Tuning a minibinder against cobalamin adenosyltransferase

Our target is a protein from Pseudomonadota annotated as a cobalamin adenosyltransferase, and the chain we use may be just one domain of it.

Here is the target: MALNASAAEELPYVKIRALSMETANKAAMAAARHCSKLGYQPAVAVTDRYGNLVAFIRSPLSGKHTIKGAKNKAWTAATLQGSTEELGPQLPHLRGGKNFSLIGGGLAIRTGGVMYGAIGVAGAPGKKTPGDVDDECAKAGLAAIQEDLEFAQ

And here is our starting binder, 88 residues long: MSADDLTPDERAVYDFVRRIMRRARERDPDDPFPYRAPDIFRRWIYENRDENGEVSPDALIDAMLYVVEQFLEDDDYDEAEEVMRRVR

The site has three parts: a helix bearing His65 and Lys68, a loop from Arg95 to Ile103, and a stretch around Pro125 and Pro130. The binder faces them mainly with its third and fourth helices. All the structures and binding effects I describe come from computer prediction, and none from the bench. We compare each mutant with the parent sequence, meaning the best design so far.

Mutant 1. We begin with D62Q, A63S and V83F. In helix 3, Asp62 forms a salt bridge with the target's Arg95, while Ala63 makes no steady contact, nor does Val83 in helix 4. When binding is modelled, the trio helps, and it becomes the parent sequence. Gln62 and Ser63 brush the target's Pro130, and Phe83 stays clear. The binder's Asp58 now pairs with Arg95, which may make Asp62 dispensable, though we can't credit any one replacement.

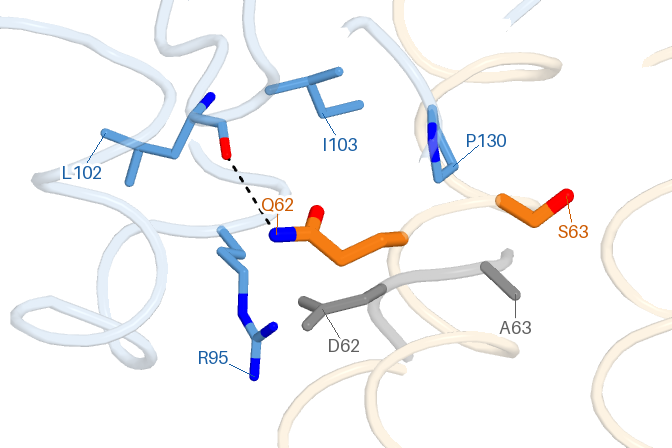
D62Q and A63S near the target's Arg95, Leu102, Ile103 and Pro130, with old side chains in gray, new ones in orange and target residues in blue. Each close-up shows one of several predicted models, with close polar atoms joined by dashes; a bond that most other predictions lack is treated as absent in the text.

Mutant 2. Next is D74M, in helix 4, where Asp74 makes a salt bridge with the target's Lys98. Honestly, in the prediction this looks like a big step backward. The model can no longer place the binder with confidence. Methionine is uncharged, so I infer that the pairing with lysine helps anchor the complex.

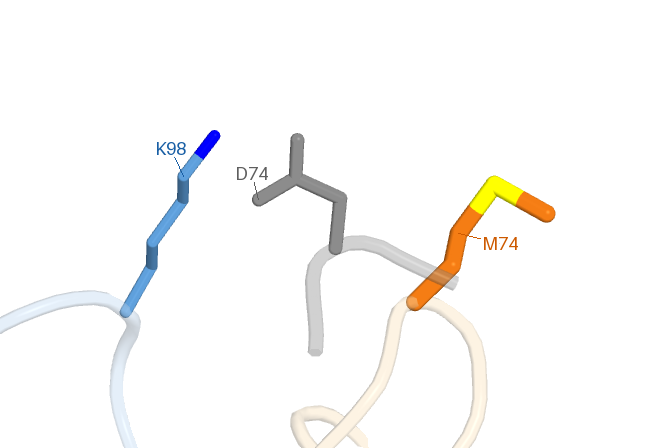
D74M laid onto the parent's pose, beside the target's Lys98.

Mutant 3. Now take A59I, in helix 3, where the alanine has no regular contact with the target. Following this replacement, the binder is predicted to bind more strongly, so we keep it. Ile59 makes no steady contact either, which leaves the gain unexplained by the interface.

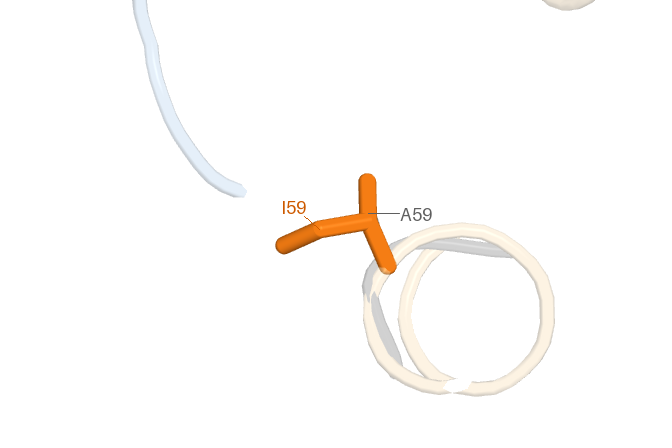
A59I, with no target residue close enough to draw.

Mutant 4. Here we pair S63V with Q70E, both in helix 3. Ser63 grazes the target's Pro130, and Gln70 rests against its His65 and Gly69. Judged against the parent sequence, the pair confers greatly diminished predicted binding. Yet Val63 settles onto Pro130 and Glu70 keeps both neighbours, while the binder's Tyr77 leaves the target's Gly97. Partly burying a new charge could be costly, but the valine may share the blame.

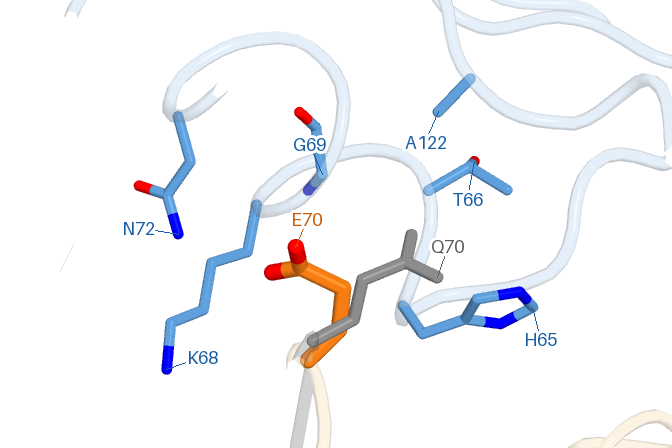
Q70E among the target's His65, Lys68, Gly69 and Asn72.

Mutant 5. This one combines D58G, I61E, E69Y and Q70L along helix 3. Asp58 pairs with the target's Arg95, Ile61 makes no lasting contact, Glu69 hydrogen-bonds to the target's Ser101, and Gln70 lies on its His65 and Gly69. In the computed evaluation, the set hurts binding badly. No reliable pose emerges. Polar partners disappear together, and glycine tends to loosen a helix, so there are several suspects.

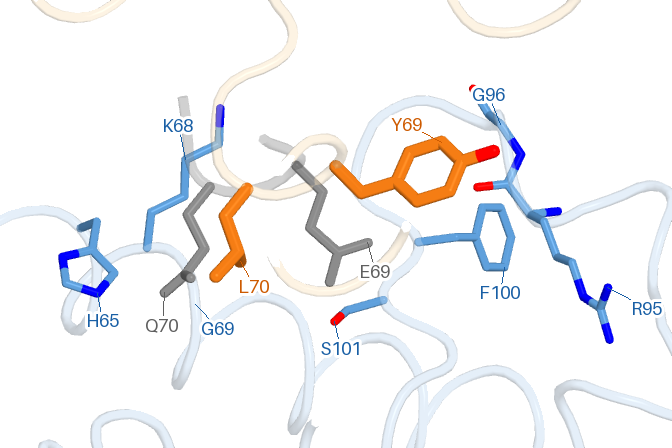
E69Y and Q70L with the target's His65, Gly69, Phe100 and Ser101.

Mutant 6. Consider F33L, in helix 2, where Phe33 leans on the target's His65. Frankly, the model makes this look like a major setback. Leu33 still reaches His65, so the contact alone doesn't account for it. Perhaps a flat aromatic ring suits the histidine better, or supports the binder's own fold.

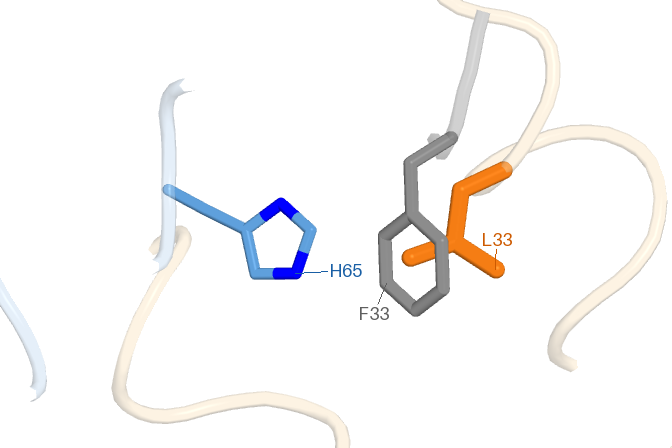
F33L next to the target's His65.

Mutant 7. We turn to D31E, Q70M, L72Q and Y77F. The loop residue Asp31 skims the target's Lys64, and Gln70 meets its His65 and Gly69. The backbone of Leu72, also in a loop, hydrogen-bonds to the target's Lys68, and Tyr77 in helix 4 covers its Gly97 and Lys98. After these replacements, the binder is expected to bind more weakly. The pose shifts: Glu31 gains a hydrogen bond to His65, but Met70 loses Gly69, Gln72 lets go of Lys68, and Phe77 slides to the target's Gly96. The new arrangement apparently fails to repay the lost contacts.

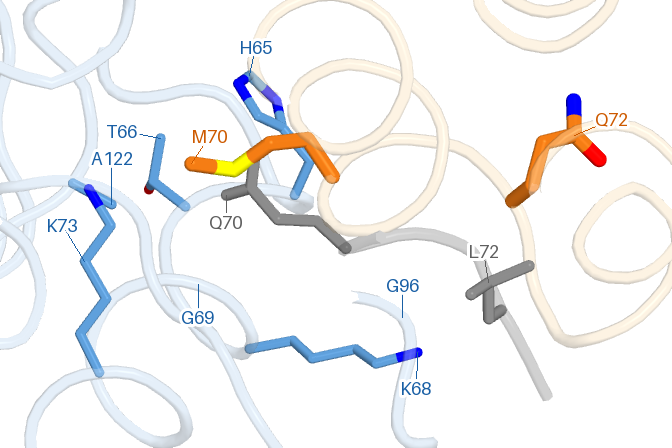
Q70M and L72Q near the target's His65, Lys68 and Gly69.

Mutant 8. Now come S2D, E47D, S56D and A80V. Ser2 and Ser56 in loops and Glu47 in helix 2 have no steady partner on the target, while Ala80 in helix 4 just reaches its Gly96. Relative to the parent sequence, these confer improved binding in the model, and all four stay. Val80 sits against Gly96, and the binder's Ile59 and Gln62 gain packing, although Asp58 loses its salt bridge. The new aspartates make no steady contact. Glycine leaves room that a valine can plausibly fill, but that replacement isn't tested alone.

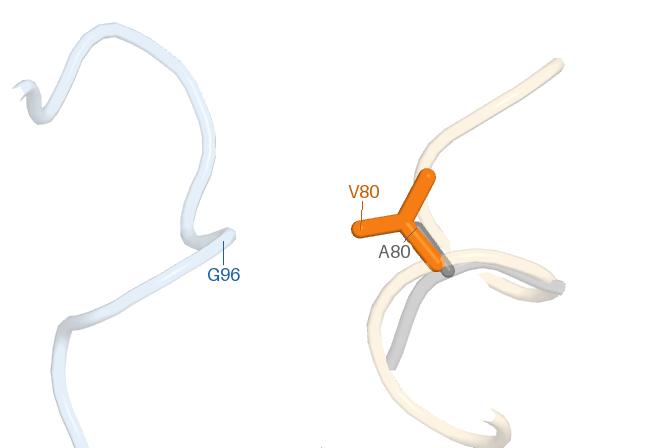
A80V beside the target's Gly96.

Mutant 9. Next we have V67L and R88S. Val67 in helix 3 makes no regular contact, whereas the terminal Arg88 lies on the target's His93 and hydrogen-bonds to the backbone of its Pro92 and Arg95. Evaluated computationally, the pair helps binding, giving us a new parent sequence. Neither new residue holds the target, but the bridge from Asp58 to Arg95 returns. Removing a positive charge near that arginine may help, as might leucine's liking for helices.

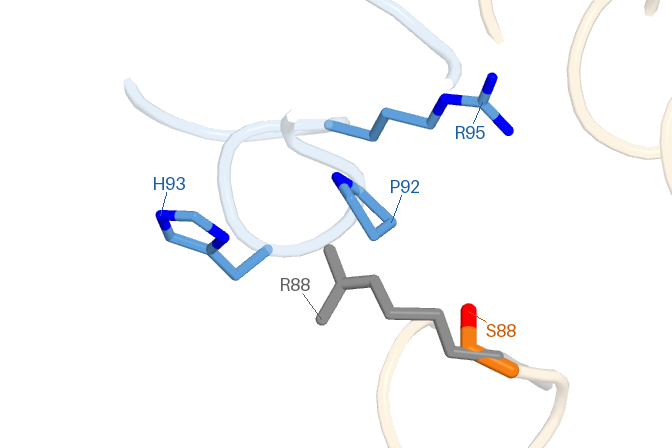
R88S near the target's Pro92, His93 and Arg95.

Mutant 10. With E69A, we change the helix 3 glutamate that touches and hydrogen-bonds to the target's Ser101. To be honest, the predicted result looks like a long step backward. Ala69 only grazes the target's Lys68 and Asn72. A methyl group can neither reach the serine nor accept its hydrogen bond, which probably explains the loss.

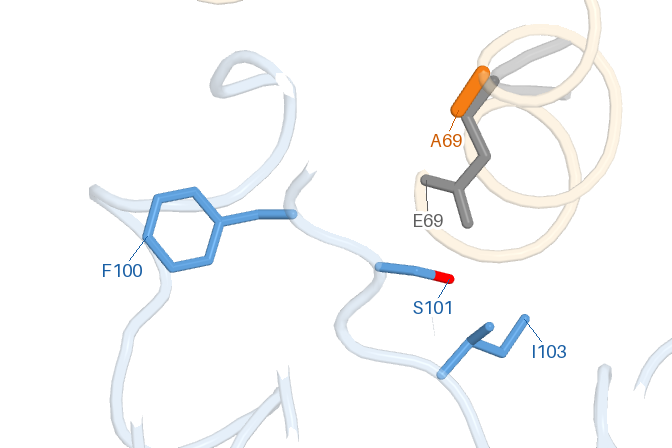
E69A with the target's Phe100, Ser101 and Ile103.

Mutant 11. F33Q again replaces the phenylalanine resting on the target's His65. Following it, the modelled binder binds far more weakly. Gln33 remains against His65, while the binder's Tyr66 slips off the target's Pro125. A polar side chain and a greasy one have now both fallen short, which points toward the ring itself.

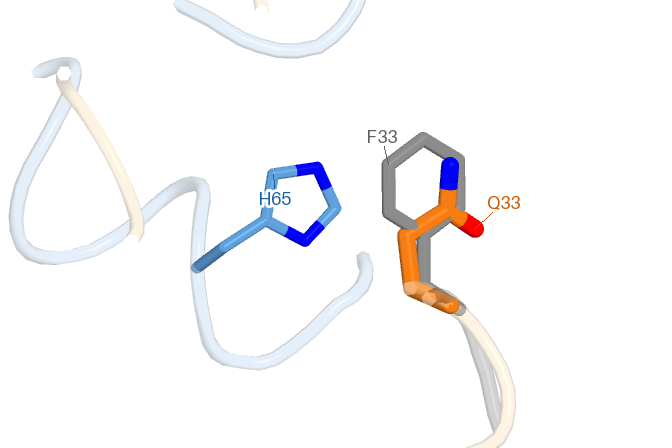
F33Q beside the target's His65.

Mutant 12. E69I returns to the glutamate bonded to the target's Ser101. Set against the parent sequence, it confers sharply diminished predicted binding. Ile69 does pack against Ser101, but cannot hydrogen-bond to it. Taken with the alanine, this suggests that the site wants glutamate's carboxylate, and that bulk is no substitute.

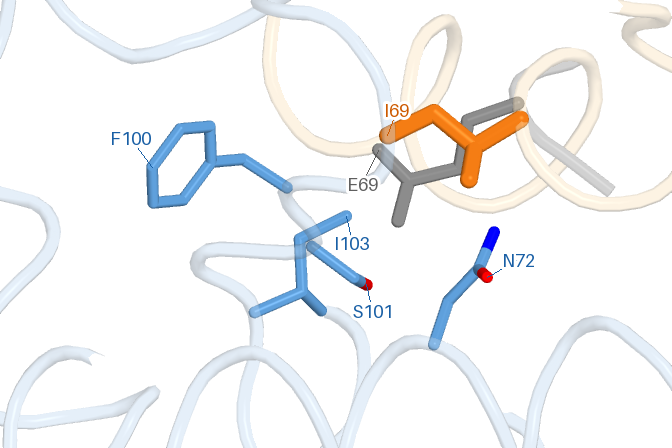
E69I near the target's Asn72, Phe100, Ser101 and Ile103.

Mutant 13. Here helix 3 takes L65D, Y66M, E69N and Q70T. Leu65 lies along the target's Arg95. Tyr66 nestles among its Ile103, Pro125 and Pro130, hydrogen-bonding to Asp134 and the Ala124 backbone. Glu69 holds the target's Ser101, and Gln70 its His65 and Gly69. When we compute binding, the combination hurts it severely. Asp65 leaves Arg95, Met66 loses Pro125 and both hydrogen bonds, and Thr70 trades Gly69 for Lys68. Asn69 bonds to the target's Asn72 and Phe100 backbone instead of Ser101. Any of these changes could contribute.

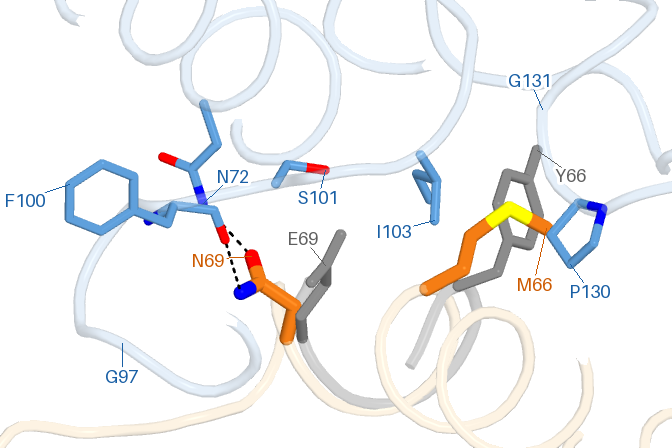
Y66M and E69N with the target's Asn72, Phe100, Ser101, Ile103 and Pro130.

Mutant 14. Now we combine F33E and Y66W. Phe33 sits on the target's His65, and Tyr66 both packs and hydrogen-bonds near its prolines. Candidly, this looks like a steep decline in predicted binding. Glu33 still touches His65, and Trp66 keeps the packing but neither hydrogen bond. The tyrosine hydroxyl may matter, though losing Phe33 is already costly on its own.

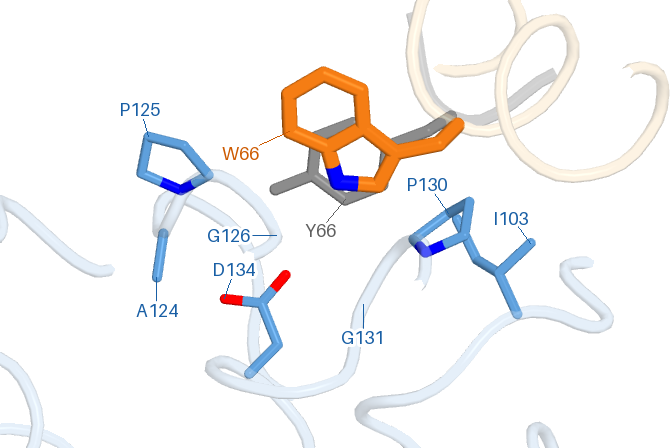
Y66W among the target's Ile103, Ala124, Pro125, Pro130 and Asp134.

Mutant 15. M84R changes a helix 4 methionine that lies against the target's Arg95. With this replacement, the binder is predicted to bind much more weakly. Arg84 turns to hydrogen-bond with the target's His93 and Pro92 backbone, while the binder's Leu72 loses its bond to Lys68. I suspect that a positive charge is unwelcome near Arg95, whatever bonds it adds.

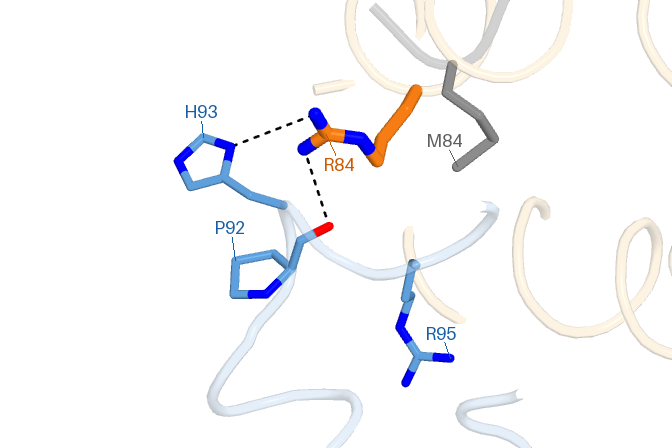
M84R with the target's Pro92, His93 and Arg95.

Mutant 16. Take D28H, D58M, Q62H and Y66D. Asp28, in a loop, forms a salt bridge with the target's Lys64, as Asp58 does with its Arg95. Gln62 touches the target's Pro130, and Tyr66 lies among its Ile103 and prolines. Compared with the parent sequence, the set confers greatly diminished binding in the model. No trustworthy pose is found. The acidic partners go, and a charge replaces a ring in largely nonpolar surroundings, but we can't separate those effects.

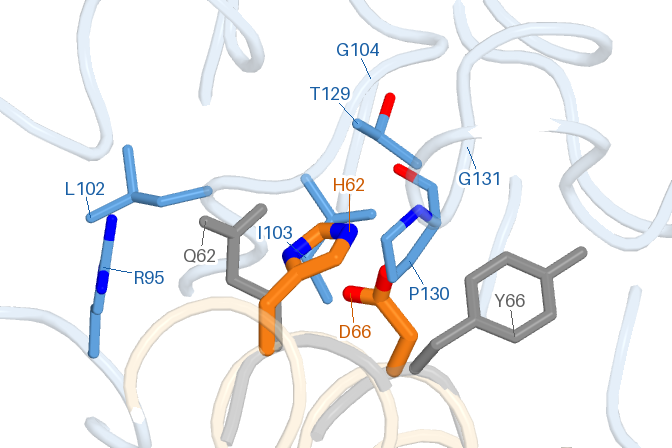
Y66D and Q62H laid onto the parent's pose, near the target's Arg95, Ile103 and Pro130.

Our best design overall is mutant 9, which is predicted to bind far better than the start, with a confidently modelled interface. It carries S2D, E47D, S56D, A59I, D62Q, A63S, V67L, A80V, V83F and R88S.

Its sequence is: MDADDLTPDERAVYDFVRRIMRRARERDPDDPFPYRAPDIFRRWIYDNRDENGEVDPDILIQSMLYLVEQFLEDDDYDEVEEFMRRVS

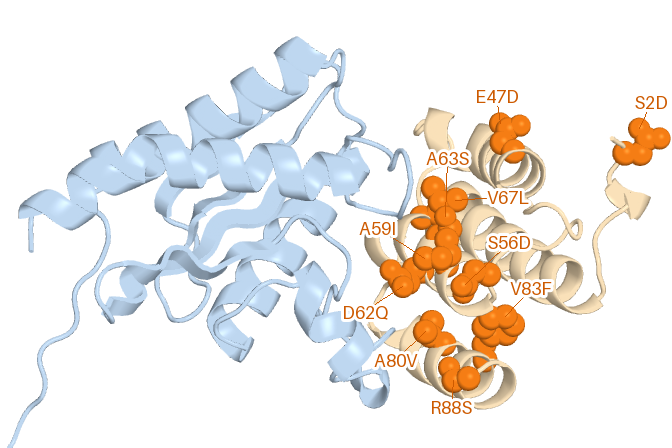
The whole final complex, with the target in pale blue, the binder in pale orange and side chains that differ from the start as orange spheres.

So what does this target want? Single replacements give the clearest evidence, and there the predictions favor an aromatic ring at binder position 33 against the target's His65, glutamate at 69 for its Ser101, aspartate at 74 for its Lys98, and uncharged methionine at 84 beside its Arg95. They also favor isoleucine over alanine at 59, for reasons the contacts don't reveal.

More tentatively, from grouped replacements, they favor keeping the binder's Tyr66 to pack and hydrogen-bond, Gln70 against the target's helix, and Asp28 and Asp58 opposite its Lys64 and Arg95. The binder's Leu65, Tyr77 and Val80 line the target's loop from Arg95 to Lys98. The predictions argue against stripping carboxylates from positions 69 and 74, giving up the ring at 33, or bringing positive charge toward Arg95. And don't trust a replacement just because it keeps or adds a contact, since several that do so are predicted to bind much more weakly.